Substitutions in a minibinder against a Triticum urartu glucosidase

The target was 4-hydroxy-7-methoxy-3-oxo-3,4-dihydro-2H-1,4-benzoxazin-2-yl glucosidebeta-D-glucosidase from Triticum urartu.

Target sequence, possibly a single domain: MADKSTGDVAADGYHKYKDDVNLMADTNLEAYRLSISWSRLIPYGRGAVNPKGLEYYNNLIDELVQRGIQVHIMLLQLDFPQVLEDEYGGWLSPRIVEDFTAFADICFREFGDRVTHWTMIDEPNIGAIGSYDTGLIAPGHCSDPFGVTKCSVGDSTVEPYIAVHNMLLAHASAARLYREKYQ

Starting binder sequence: REIYFMFLKILLKNVKSKEEAKKIFDGLIEDVKKILDEDNEEDLEEIEEIEEVFEELLAQMDN

Predicted complex (target, then binder):
Amino acid sequence: MADKSTGDVAADGYHKYKDDVNLMADTNLEAYRLSISWSRLIPYGRGAVNPKGLEYYNNLIDELVQRGIQVHIMLLQLDFPQVLEDEYGGWLSPRIVEDFTAFADICFREFGDRVTHWTMIDEPNIGAIGSYDTGLIAPGHCSDPFGVTKCSVGDSTVEPYIAVHNMLLAHASAARLYREKYQ
Amino acid sequence: REIYFMFLKILLKNVKSKEEAKKIFDGLIEDVKKILDEDNEEDLEEIEEIEEVFEELLAQMDN
């Protein structure tokens, strides 16, 4: 496996997002939608914020705003901390609602002064089906005959249902938080 | 509005009757009401939006 040092990755990422923002400005893009990686910002799922992750997103957001591009943020697309999956089963547990809400709180606090639109959870159809029905996306749960591959764990008749139930609750909780503290 | 449509569409994907759909939704909305406060005007509006989306999807099951 190729070893990419932290310095090399950071330098590459810094130049890459500036190039991307320049292209956006050159094509007269008025708004850009980005996702925040939960695990990059809060590696252990809850508690300590990774300062390099915070710095990266702040720098990207500041560059977009400086170029006059509206920033739209989605809090969850496909990324999810493995540690929470290991601890309580991730989206299959109602415990994730509180942890997602705490993640949202940090994002609203740190970036909200520069963000014009928030999406709490994006593309739940792809995430729930991929993760718990077909098994193609982490954590890779599925059961016969519904899986695309053979999975060692999962129940495709129940788990996508539980995950979407909890995702809707997490969305509602984060939306309420936004209205109470940041609106 | 759009996001609740997507959530509920997945939740009801394999449901074959309106009666089963209502049972599933009743369980969901009960949990939503533990998070959102019906006495708060903005929370109530969100609860009503979720309910409205459900009714729209329920009506689509007849096609």

Every structure and every effect on binding reported here was computed, not measured.

Round 1 tried Y4F+L11F+D43G and gave a large predicted loss. In the starting binder, Y4 lay against target L168 and hydrogen bonded to H171, L11 touched target Y161 and V164, and D43 formed salt bridges with target R176 and R179. The variant could not be placed reliably on the target. Glycine removes the charge and tends to weaken helices, but the missing hydroxyl at 4 or the added bulk at 11 could also have mattered.

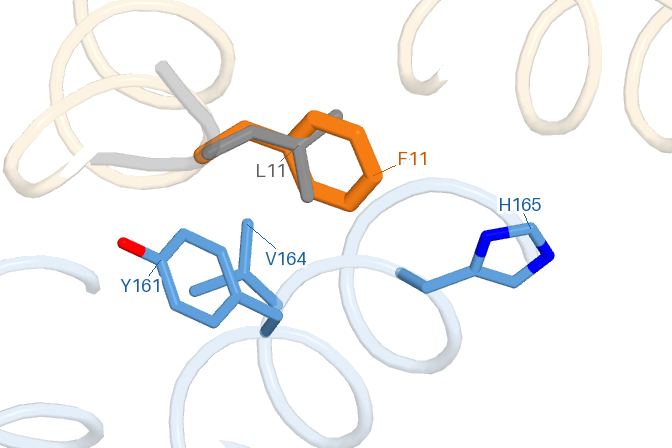
Binder L11F near target Y161, V164 and H165, with the old side chain gray, the new one orange and target residues blue. Here and below, any dashes link polar atoms that lie close in one sampled model; some don't hold up in repeat predictions, and the text doesn't count them.

Round 2, N14R+E30K+E42D, came out ahead in the prediction and became the current lead. Binder loop residue N14 had made no lasting contact. Arginine there formed a salt bridge with target D133, lay against F146 and Y161, and hydrogen bonded to Y161 and the S156 backbone. K30 stayed clear of the target, and D42 touched target R179 as E42 had. Arginine's reach and charge were the likeliest source of the gain, although it was not tested alone.

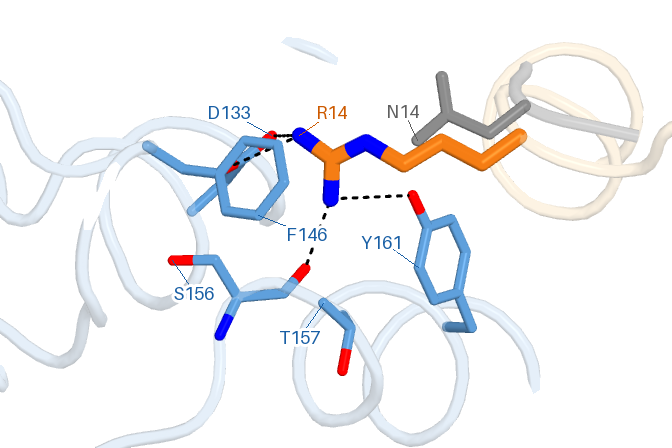
Binder N14R with target D133, F146, S156, T157 and Y161.

With R14G+E20R+E46D in round 3, computed binding went down sharply. Glycine kept none of the contacts of binder R14, including the salt bridge to target D133. Position 20, in the second helix, was off the interface before and after, and D46 preserved the salt bridge from E46 to target R179. That pointed to the missing arginine as the probable cause.

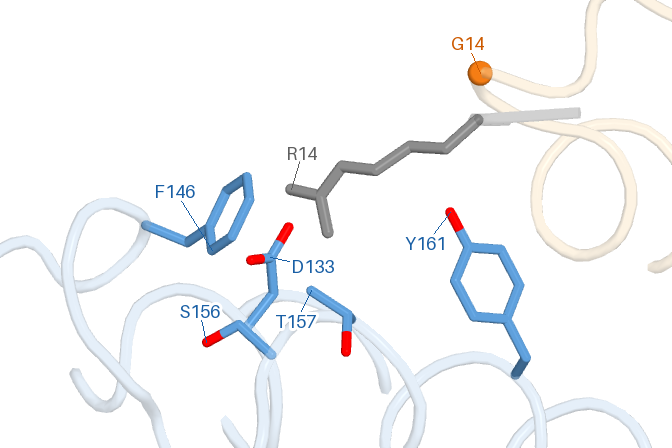
Binder R14G with target D133, F146, S156 and Y161.

Round 4 introduced R14H+D42W+E46D, which was predicted to bind far worse. No dependable complex emerged, so the new contacts were unknown. Histidine is shorter than arginine and mostly neutral, making it an unlikely partner for both target D133 and S156. Tryptophan also replaced a small acid beside target R179 with a bulky ring.

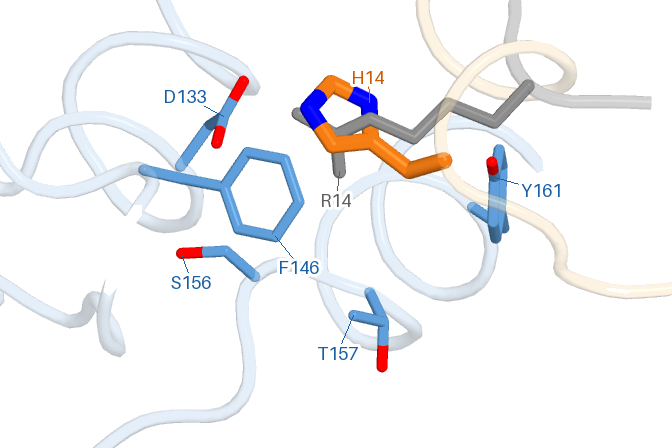
Binder R14H alongside target D133, F146, S156 and Y161.

Y4W+V32I+D43Y, in round 5, fell far behind the current lead in the prediction. Binder Y4 had rested on target L168 and H171, V32 on L169, and D43 on R176 while pairing with R179. All three replacements were larger, and tyrosine removed a negative charge facing the arginines. Crowding or lost charge pairing was plausible, but the model found no convincing pose to distinguish them.

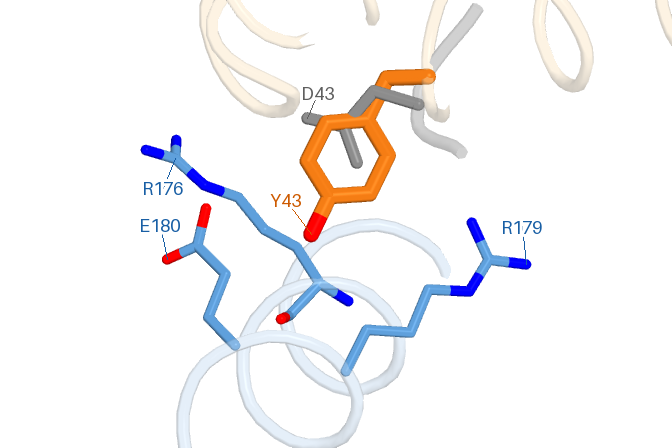
Binder D43Y near target R176, R179 and E180.

Round 6 tested L8I+E51K+V53A, a predicted gain, and these substitutions joined the current lead. Binder position 8 only grazed target L168, whether leucine or isoleucine. Positions 51 and 53, in the third helix, had no persistent contact in either form. The contacts did not explain the improvement; an effect on the binder's own packing or charge was possible.

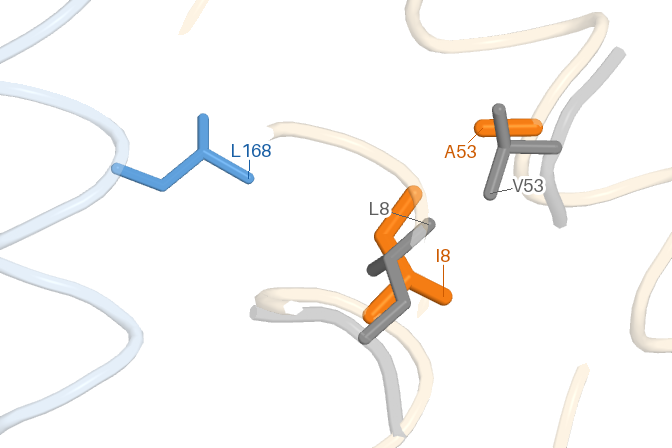
Binder L8I and V53A, with target L168.

In round 7, R14M+D43E+E46Q made the binder much less likely to bind, by the model, and left its placement uncertain. Methionine is long but cannot replace the salt bridge from binder R14 to target D133. At the other end of the site, binder D43 and E46 had both paired with target R179. Glutamine neutralized one of these acids, while glutamate lengthened the other, so charge pairing may have suffered at both ends.

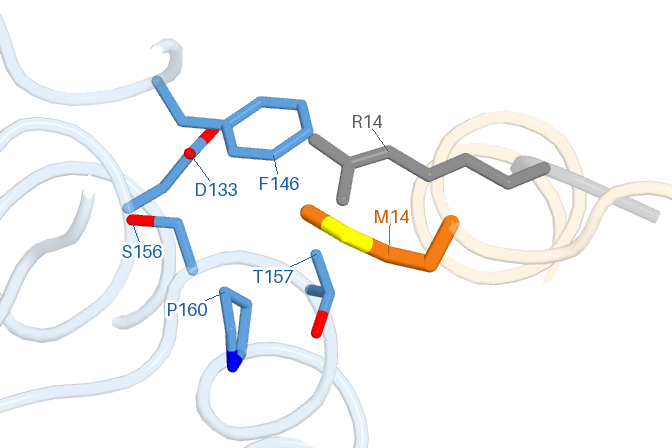
Binder R14M with target D133, F146, S156 and P160.

Round 8, M6N+F7I+L28F, brought a large predicted loss. Binder F7, in the first helix, had filled a mostly nonpolar patch formed by target I121, P124, V164, M167, L168 and H171. Nearby, M6 had touched target E123 and P124, and L28 had lain against H165 and L168. The variant had no trustworthy pose. A polar residue at 6, a shorter branched one at 7 and a bulkier one at 28 could each have disturbed this packing.

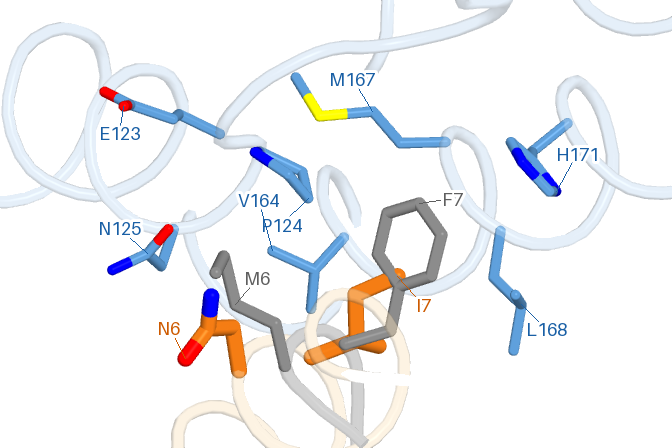
Binder F7I and M6N near target E123, P124, V164, M167, L168 and H171.

The round 9 variant, F7L+K13R+E46A, was predicted to bind worse. Binder L7 still reached target P124, V164, M167 and L168 but lost I121 and H171, while I8 settled more closely against L168. R13 kept the salt bridge that K13 had made with target D133. A46 gave up its salt bridge and scarcely reached target R179. The smaller side chains at 7 and 46 were the likely costs.

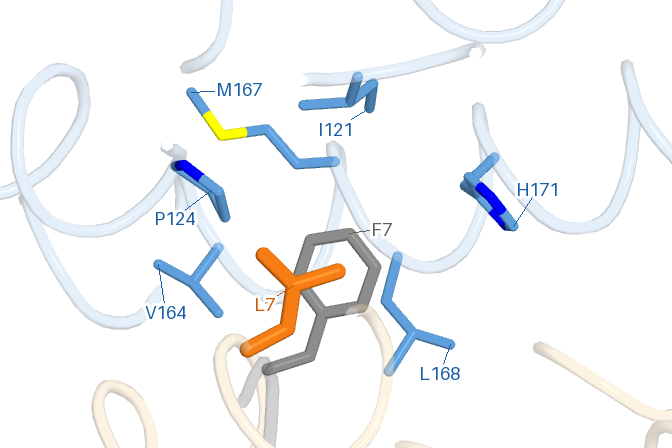
Binder F7L among target I121, P124, V164, M167, L168 and H171.

Computed binding dropped steeply for Y4F+F7L+E46S in round 10. Binder F4 lay against target L168 and H171 just as tyrosine had. L7 again fell short of target I121 and H171, serine at 46 only brushed R179, and binder I10 lost touch with target P124. The pattern resembled round 9, and the contacts did not clearly account for the greater drop.

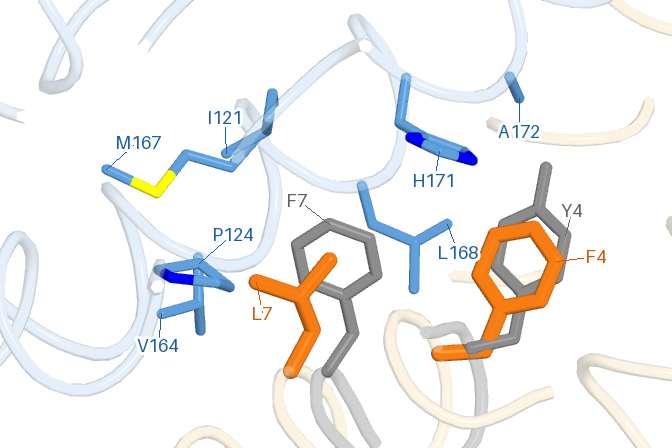
Binder F7L and Y4F with target I121, P124, V164, M167, L168 and H171.

Round 11 combined I3W+F7V+V32I and came out far behind in the prediction. Binder W3 kept the contacts of I3 with target P124 and H171, added I121 and L168, and hydrogen bonded to the I121 backbone. I32 reached target L168 as well as L169. However, V7 retained only P124 and L168, and binder I10 slipped off P124. Extra contacts around the patch apparently did not make up for removing the ring at its center.

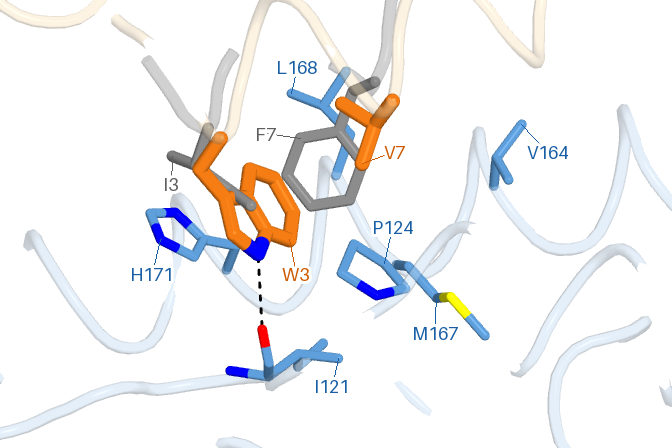
Binder F7V and I3W with target I121, P124, V164, M167, L168 and H171.

Y4F+L36K+E46W, in round 12, was predicted to bind much worse and yielded no reliable complex. Binder loop residue L36 had nestled against target A172 and R176, so lysine would bring a positive charge close to an arginine. Tryptophan at 46 removed an acid that had paired with target R179. Both plausibly clashed with this basic region, whereas F4 had preserved its contacts in round 10.

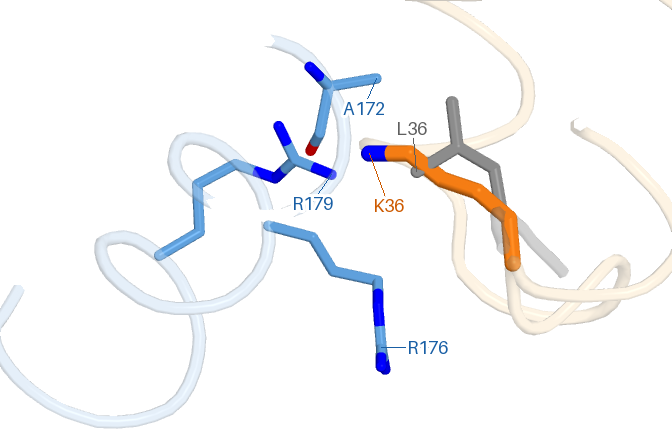
Binder L36K, laid onto the earlier design's pose, with target A172, R176 and R179.

Round 13 tried F7M+L11F+L28F, another large predicted loss. Flexible methionine replaced the flat ring of binder F7, while rings replaced L11, beside target Y161, and L28, beside H165 and L168. The model could not settle on a pose. Since all three positions remained hydrophobic, the result suggested that shape mattered as well as nonpolar character.

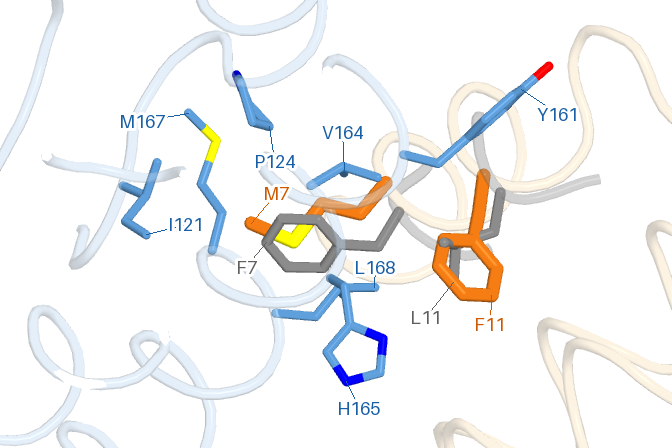
Binder F7M and L11F near target P124, Y161, V164, M167 and L168.

After I24A+D31K+D42A in round 14, the binder was far less likely to bind, by the model, and had no well-defined position. Binder D31, in the second helix, had hydrogen bonded to target H165 and touched L169; lysine reversed its charge and could not accept that bond. Alanine at 42 removed an acid beside target R179. I24 had no regular target contact, though shrinking it might have loosened the binder's fold.

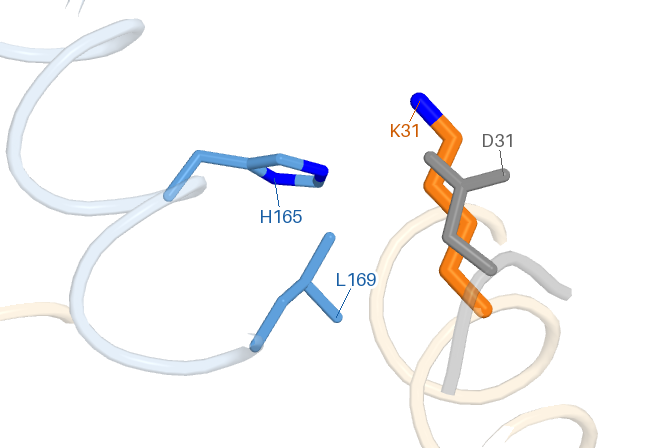
Binder D31K beside target H165 and L169.

In round 15, F7R+L11M+I24L sent computed binding far down. The binder shifted, and neither R7 nor M11 held the contacts of its predecessor. Binder I3, M6 and I10 all came away from target P124, although L24 gained a contact with Y161. The cost of burying a charge in the nonpolar patch around position 7 was a plausible reason for the displacement.

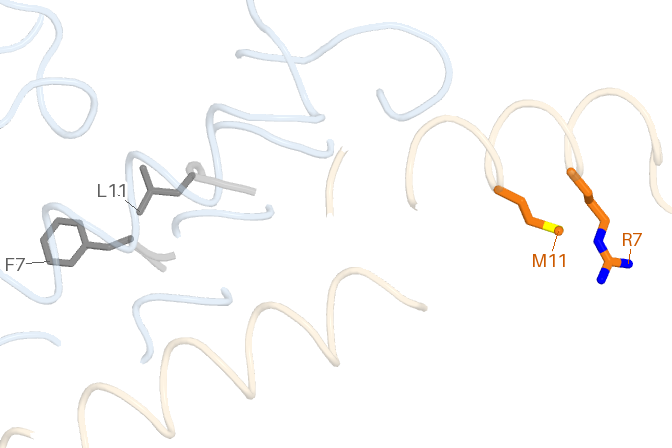
Binder F7R and L11M, with the old binder laid onto the new pose and no target residue close enough to draw.

Round 16, E2N+E19K+E46D, produced a large predicted gain and became the current lead. Binder positions 2 and 19 made no sustained target contact before or after. D46 kept the salt bridge to target R179, and binder I3 lost its contact with P124. These contacts did not explain the gain, and no single substitution could be credited. E46D had also appeared in rounds 3 and 4, which strengthened the suspicion that their other substitutions caused those losses.

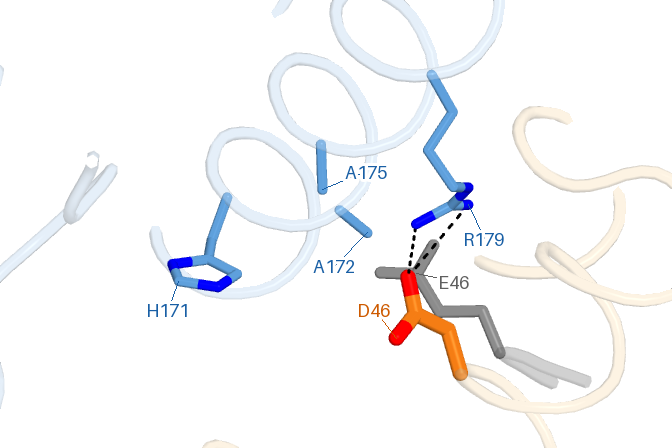
Binder E46D with target H171, A172, A175 and R179.

The round 16 design was the best overall. It carried E2N+L8I+N14R+E19K+E30K+E42D+E46D+E51K+V53A, had a confidently modelled interface and was predicted to bind far better than the start.

Final binder sequence: RNIYFMFIKILLKRVKSKKEAKKIFDGLIKDVKKILDEDNEDDLEDIEEIKEAFEELLAQMDN

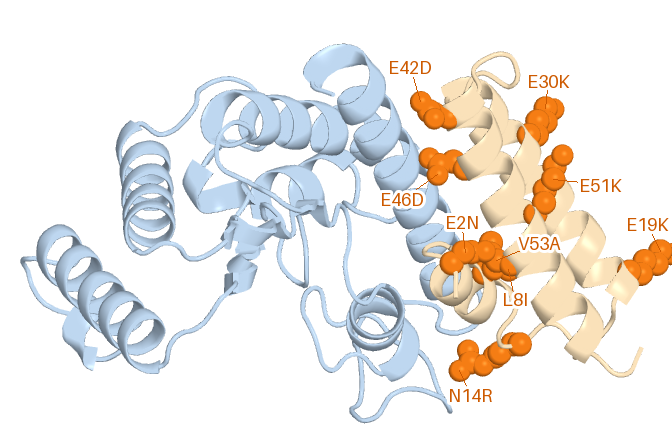
The whole final complex, with the target pale blue, the binder pale orange and side chains that differ from the start as orange spheres.

Taken together, the predictions favored a hydrophobic center flanked by complementary charges, though substitutions always came in threes and individual preferences remained inferences. Binder F7 anchored the center, its ring spanning target I121, P124, V164, M167, L168 and H171. Around it, the best design retained I3, Y4, M6, I10 and L11 along the first helix and its preceding loop, and L28, V32, I35 and L36 against the target helix from H165 to R176. Binder D31 supplied a hydrogen bond to target H165.

At one end, the predictions favored long basic side chains, binder K13 and especially R14, facing target D133. At the other, they favored short acids, binder D42, D43 and D46, facing target R176 and R179. They disfavored variants that replaced F7 or R14, put rings at 11 or 28, put lysine at 31 or 36, or removed an acid from the cluster facing the target arginines.